The target is glutathione transferase from Aspidochirotida.

Target sequence: MRPMHSKEQDLVLGFKCQEQAQIDVIYETLIELLTPLYPIYAEKDEEKKNEMLKKFKDENVEETLKNIETLWESNNKCGDYLVGDKISLADIFFFTYVNDILTRFLPDFNLDGHPKLKALVERVAAKPPIEKWLKERPVTER

Starting minibinder sequence: DDDDDDEEEKKKRRKKFLKSMLEEFKEQLKQILKEMAKEEGVDKKEFKKLLDEFMENFDQEVEILLGF

All structures and effects on binding described here are computed predictions, and none has been measured.

What does F25→N / E35→M do to the starting design? Binder F25 lies against target F93, T96, Y97 and I101, while binder E35 only grazes target P129.

Result: Predicted binding is reduced, and the binder shifts. N25 hydrogen-bonds to target T96 and still touches I101, but loses F93 and Y97. M35 reaches target P129, K132 and W133. These gains probably cannot replace a large ring on an aromatic patch.

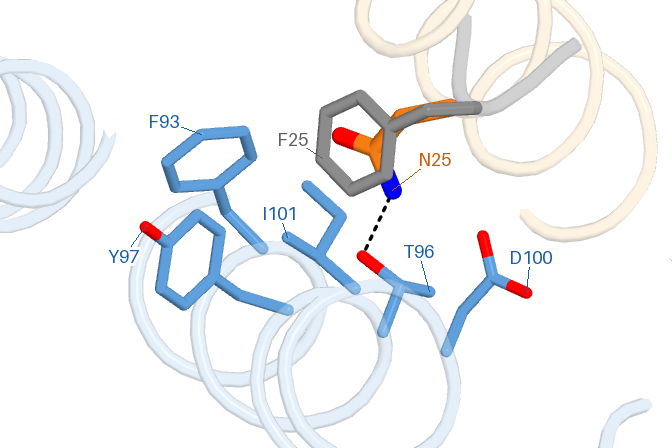
F25→N beside target F93, T96, Y97 and I101, with the old side chain gray, the new one orange and target residues blue. These views use one predicted model apiece and draw its polar contacts as dashes; the discussion ignores those that don't recur across predictions.

How does D1→S / Q28→N compare with the starting design? Binder D1 has no lasting target contact. Q28, in the binder's first helix, hydrogen-bonds to target D100 and rests on W133.

Result: Predicted binding is improved, and this mutant becomes the best design so far. N28 keeps both interactions and also packs against target D100, so the shorter amide may fit more snugly. S1 makes no contact, though its contribution cannot be separated out.

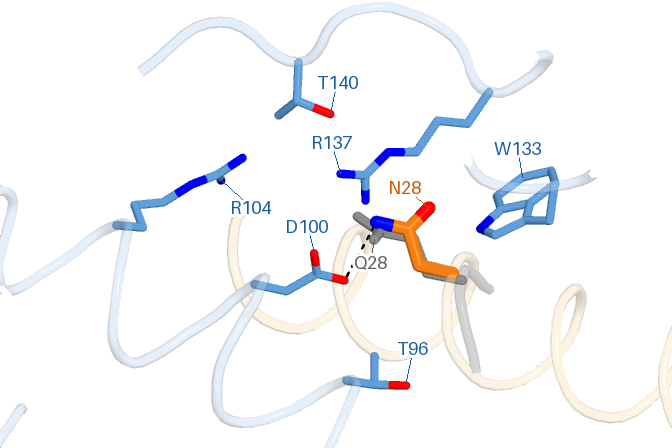
Q28→N near target D100 and W133.

What happens when M21→I / L29→I / E40→Q is added to the best design so far? Binder M21 touches target R104 and F105, binder L29 touches target I92, F93 and T96, and binder E40 touches target V12.

Result: Predicted binding is essentially unchanged, and the mutations are not kept. I21 holds the same partners, I29 loses target I92, and Q40 leaves V12. The hydrophobic swaps seem tolerable, although a new salt bridge from binder E35 to target K132 may offset small losses.

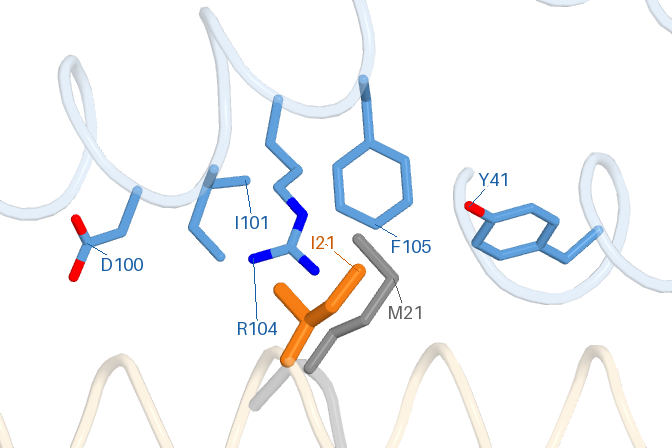
M21→I near target I101, R104 and F105.

What is the effect of F54→S / F58→I in the binder's second helix? F54 contacts target F15, Y27, L89 and F93, and F58 contacts target Y27, I31 and F93.

Result: This mutant is predicted to impair binding. S54 scarcely reaches target L89, and I58 retains only F93. The smaller side chains probably leave this hydrophobic surface poorly covered.

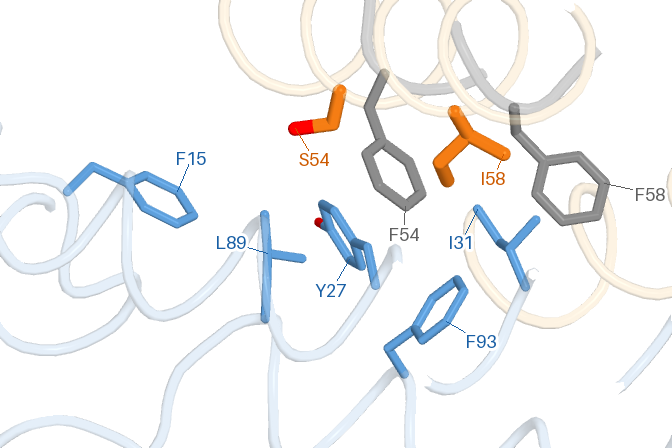
F54→S / F58→I beside target F15, Y27, I31, L89 and F93.

How does M21→L / M36→V fare? Binder M21 sits on target R104 and F105, and binder M36 on target I87, I92, P129 and I130.

Result: Predicted binding stays about the same, so the best design so far stands. L21 contacts target I101 and R104, and V36 contacts target L13, I92 and I130. Each trades partners while staying on a largely nonpolar surface, which suggests that neither site strictly needs methionine.

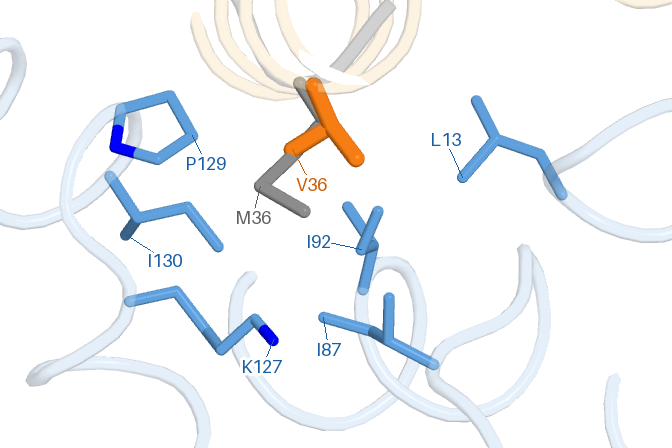
M36→V near target L13, I87, I92, P129 and I130.

What follows from L22→V / E40→W / I64→R? Binder L22 touches target L34, binder E40 touches target V12, and binder I64 makes no steady contact.

Result: The combination is predicted to improve binding and is carried forward as the best design so far. W40 spreads over target V12, I87 and I92, R64 forms a salt bridge with target E32, and V22 loses contact. Elsewhere, binder R14 gains a hydrogen bond to the backbone of target Y41, and binder N57 one to target Y27. A broad ring on nonpolar residues and a new charge pair could both help, but neither is tested alone.

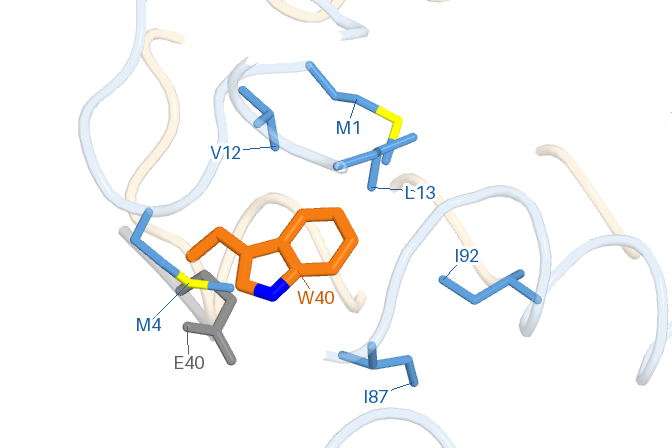
E40→W beside target V12, I87 and I92.

What does F17→M / M21→R / M36→G do? Binder F17 rests on target Y41, binder M21 on target I101, R104 and F105, and binder M36 on target I87, I92, P129 and I130.

Result: Predicted binding is sharply reduced, and the binder moves. M17 keeps target Y41, but R21 brings a positive charge next to target R104, and G36 only brushes target V12 and P129. Repulsion, lost packing and glycine's weak helix-forming tendency may all contribute.

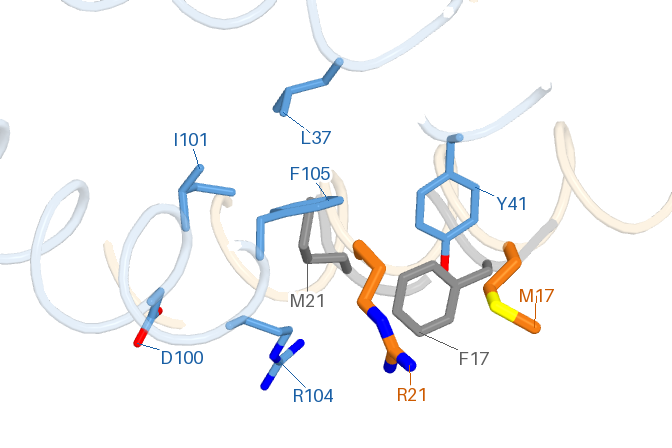
F17→M / M21→R near target Y41, I101, R104 and F105.

How does F47→S / F54→W / F58→M compare? Binder F47 now has no steady contact. Binder F54 touches target Y27, L89 and F93, while binder F58 touches target I31 and F93 and hydrogen-bonds to Y27 through its backbone.

Result: A large reduction in binding is predicted, with a changed pose. W54 contacts target I23 and L89 but loses Y27 and F93, and M58 loses I31. Tryptophan may be the wrong shape here, and S47, still away from the target, could weaken the binder's own core.

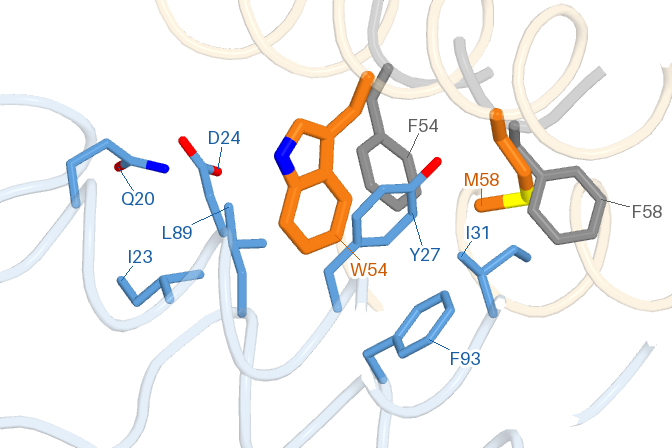
F54→W / F58→M near target I23, Y27, I31, L89 and F93.

What comes of L33→M / F58→Y / L66→Y? Binder L33 lies on target L89 and I92, binder F58 on target I31 and F93, and binder L66 on target L34 and Y38.

Result: Predicted binding is greatly reduced. M33 loses target I92, while Y58 keeps its packing and adds target Y27. Y66 leaves target L34 and Y38 to hydrogen-bond with T35 and the backbone of I31. The binder shifts and its R14 loses target Y41, so the new bonds may come at the expense of the overall fit.

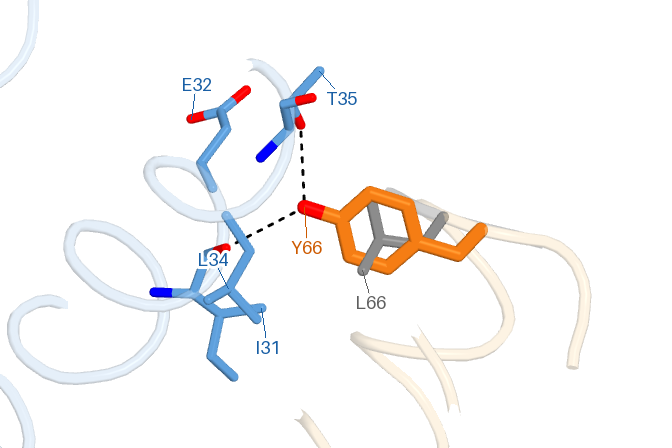
L66→Y near target I31, L34 and T35, with the old binder overlaid on the new pose.

What is the effect of E24→Q / I32→T / E35→N? Binder E24 forms a salt bridge with target R104. Binder I32 nestles among target I92, F95, I130 and W133, and binder E35 grazes P129 and W133.

Result: These mutations are predicted to impair binding. Q24 cannot form the salt bridge, T32 loses target F95 and W133, and N35 touches W133. Both the missing charge and the smaller, more polar residue in a hydrophobic pocket are plausible causes.

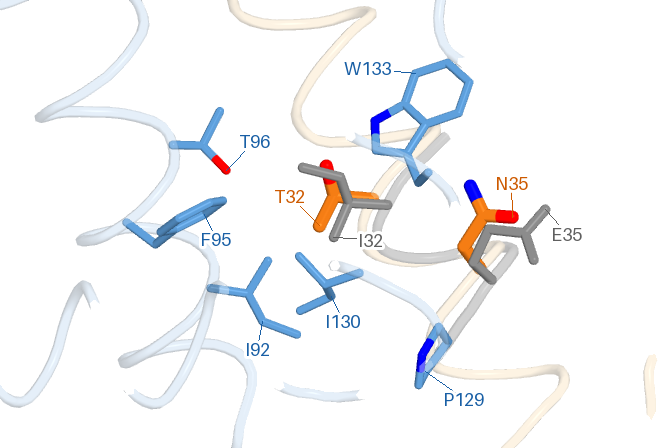
I32→T / E35→N near target I92, F95, P129, I130 and W133.

What about L18→M / I32→T / L65→V? Binder L18 contacts target L37 and Y41, binder I32 fills the pocket by target F95 and W133, and binder L65 contacts target I31 and E32.

Result: Predicted binding is reduced, and the pose changes. M18 moves to target Y38, V65 adds target T35, and T32 again keeps only target I92 and I130. The repeated loss casts suspicion on threonine without isolating its effect.

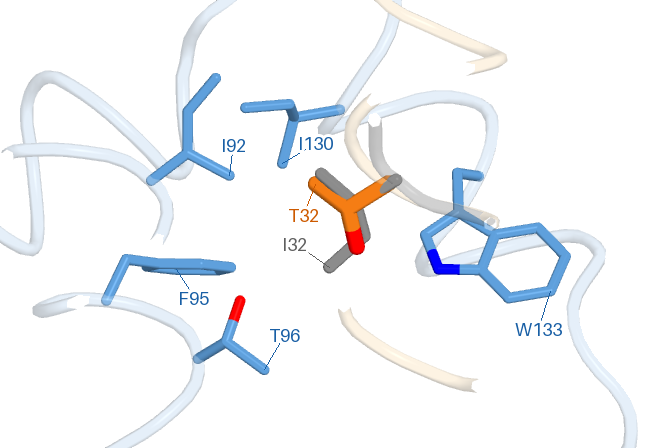
I32→T beside target I92, F95, I130 and W133.

How does I32→L / E35→D / L66→M fare? Binder I32 touches target I92, F95, I130 and W133, binder E35 lies at the edge of that site, and binder L66 touches target L34 and Y38.

Result: The prediction is for reduced binding, with the binder displaced. L32 keeps all of isoleucine's partners, D35 remains marginal, and M66 loses target Y38. These modest local changes do not clearly explain the outcome.

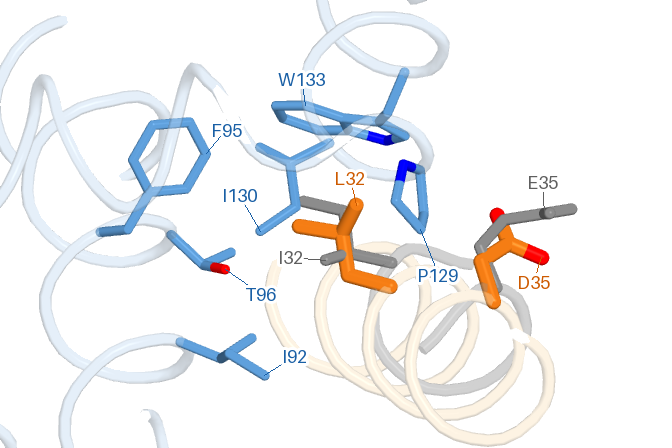
I32→L / E35→D near target F95, P129, I130 and W133.

What does N57→V / F68→Q do? Binder N57 hydrogen-bonds to target Y27, and the binder's terminal F68 has no steady contact.

Result: Predicted binding is reduced. Neither new residue contacts the target, and valine's side chain cannot hydrogen-bond. That lost bond is a plausible cause, though binder R14 also comes away from target Y41.

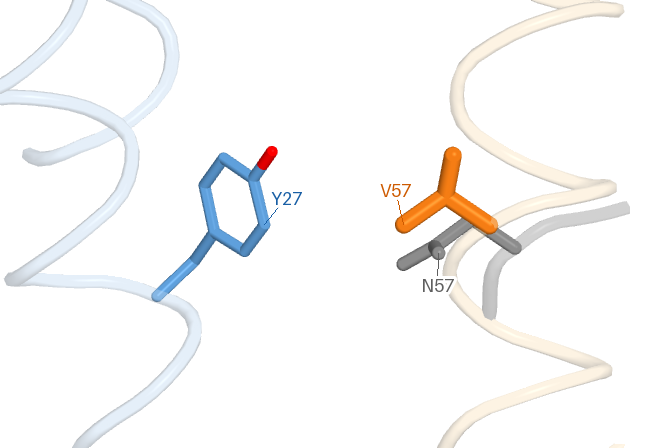
N57→V beside target Y27.

What happens with M36→L / L50→A / L66→M? Binder M36 spans target I87, I92, P129 and I130, binder L50 has no lasting contact, and binder L66 rests on target L34 and Y38.

Result: The mutant is predicted to impair binding. L36 loses target I87 and P129, A50 touches target L11, and M66 trades target Y38 for L37. Valine at 36 lost the same partners without evident harm in an earlier design, so the cause may lie elsewhere, perhaps in binder W40 losing target I87.

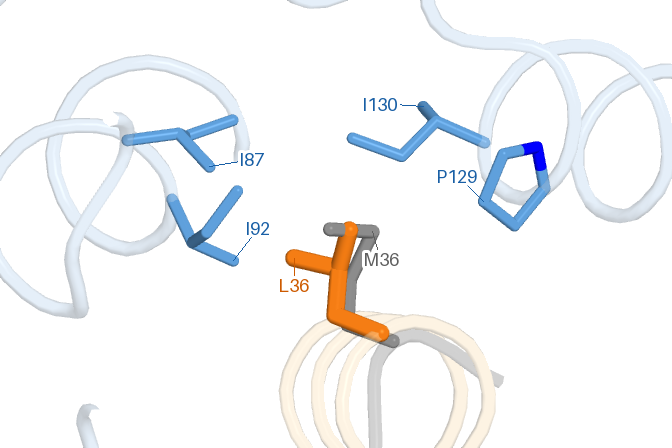
M36→L near target I87, I92, P129 and I130.

How does R14→W / Q31→F / E61→D compare? Binder R14 hydrogen-bonds to the backbone of target Y41, A42 and E43, and binder Q31 to target W133. Binder E61 touches target I31, close to the like-charged E32.

Result: Predicted binding is reduced, and the binder repositions. W14 lies on target L37, Y38, Y41 and F105, F31 rests on target W133, and D61 hydrogen-bonds to target Y27. The added packing apparently fails to repay the lost hydrogen bonds of binder R14, Q31 and N57 and the broken salt bridge of binder R64.

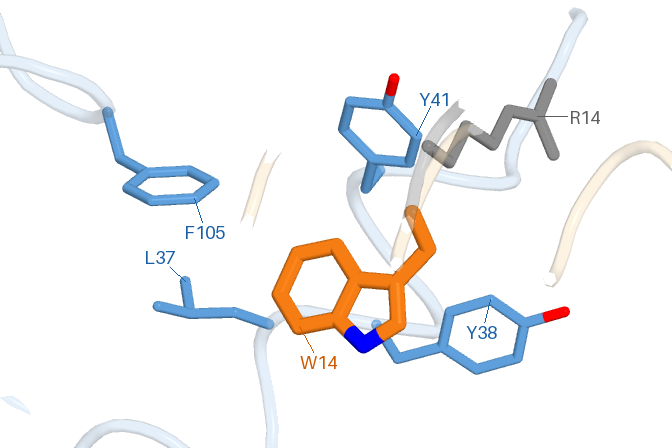
R14→W near target L37, Y38, Y41 and F105, with the old binder overlaid on the new pose.

What is the effect of L29→V / E46→F? Binder L29 sits against target I92, F93 and T96, and binder E46 makes no steady contact.

Result: Predicted binding is severely reduced. V29 loses target I92, and F46 reaches target E8 and V12. Isoleucine at 29 also lost I92 with little apparent cost, so the contacts do not explain the size of the drop. Valine's smaller size or the new ring at 46 could be responsible.

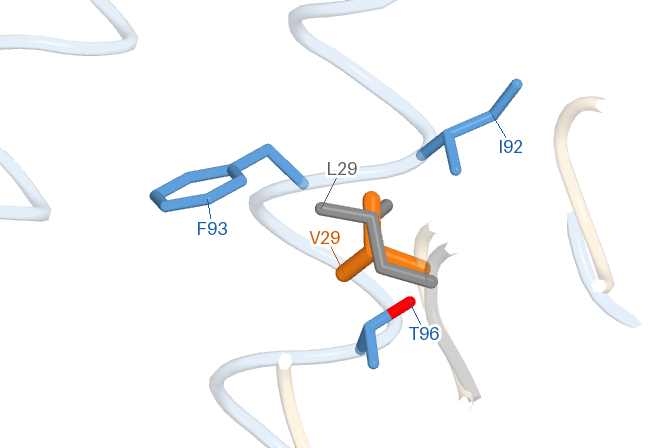
L29→V beside target I92, F93 and T96.

What follows from L50→P / L66→G? Both lie in the binder's second helix, where L50 has no steady target contact and L66 touches target L34 and Y38.

Result: The pair is predicted to impair binding greatly, and the pose shifts. P50 touches target L13 and F15, while G66 touches nothing. Proline and glycine both tend to destabilize helices, which probably compounds the lost packing at 66.

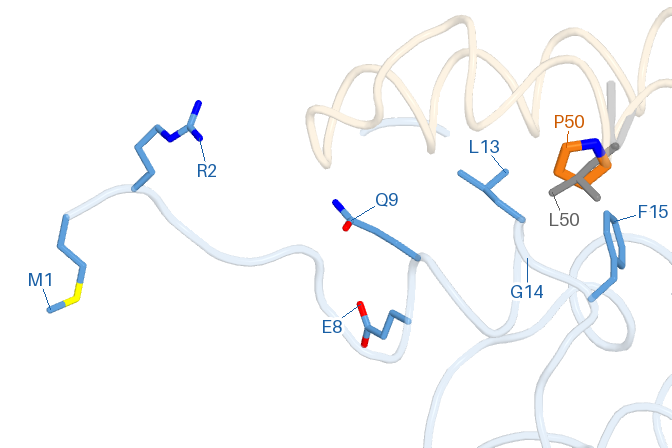
L50→P near target L13 and F15.

What does E7→N / E24→G / L29→P do in the binder's first helix? E7 touches target K44, E24 pairs with target R104, and L29 contacts target I92, F93 and T96.

Result: Predicted binding is strongly reduced, with a shifted pose. N7 and G24 lose their contacts, while P29 keeps leucine's partners. Besides the lost salt bridge, glycine and proline probably disturb the helix that carries much of the interface.

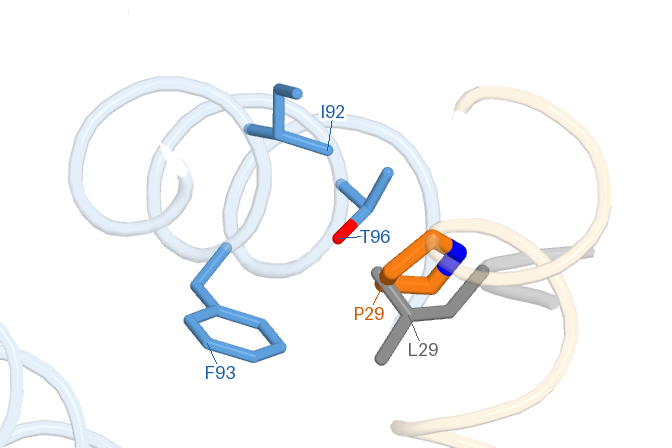
L29→P beside target I92, F93 and T96.

The best design overall carries D1→S / L22→V / Q28→N / E40→W / I64→R. It has a confidently modelled interface and is predicted to bind better than the starting design.

Final sequence: SDDDDDEEEKKKRRKKFLKSMVEEFKENLKQILKEMAKEWGVDKKEFKKLLDEFMENFDQEVERLLGF

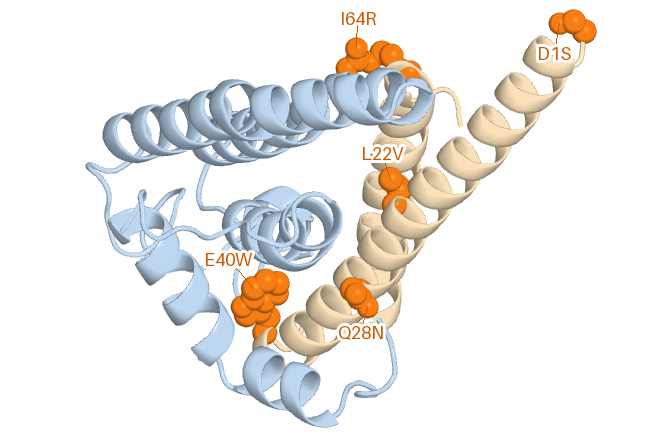
The final complex, with the target pale blue, the binder pale orange and side chains that differ from the start as orange spheres.

Because the mutations come in groups, preferences at single positions remain inferences. The predictions favor two intact helices covering the target's hydrophobic surface. On the first, binder F25, L29, I32 and L33 cover the region around target I92, F93, F95 and Y97, and W40 extends this to target V12 and I87. Binder positions 21 and 36 suit nonpolar side chains, with some freedom of shape. On the second helix, the predictions favor phenylalanine at 54 and 58, by target Y27 and F93, and leucine at 66, by target L34 and Y38.

Around this core, they favor matched polar partners: binder R14 with the target backbone at Y41 to E43, binder E24 with target R104, binder N28 with target D100, binder Q31 with target W133, binder N57 with target Y27, and binder R64 with target E32. They disfavor small or polar replacements in the hydrophobic core, a positive charge beside target R104, proline or glycine within the helices, and bulkier rings that gain local contacts while displacing the binder.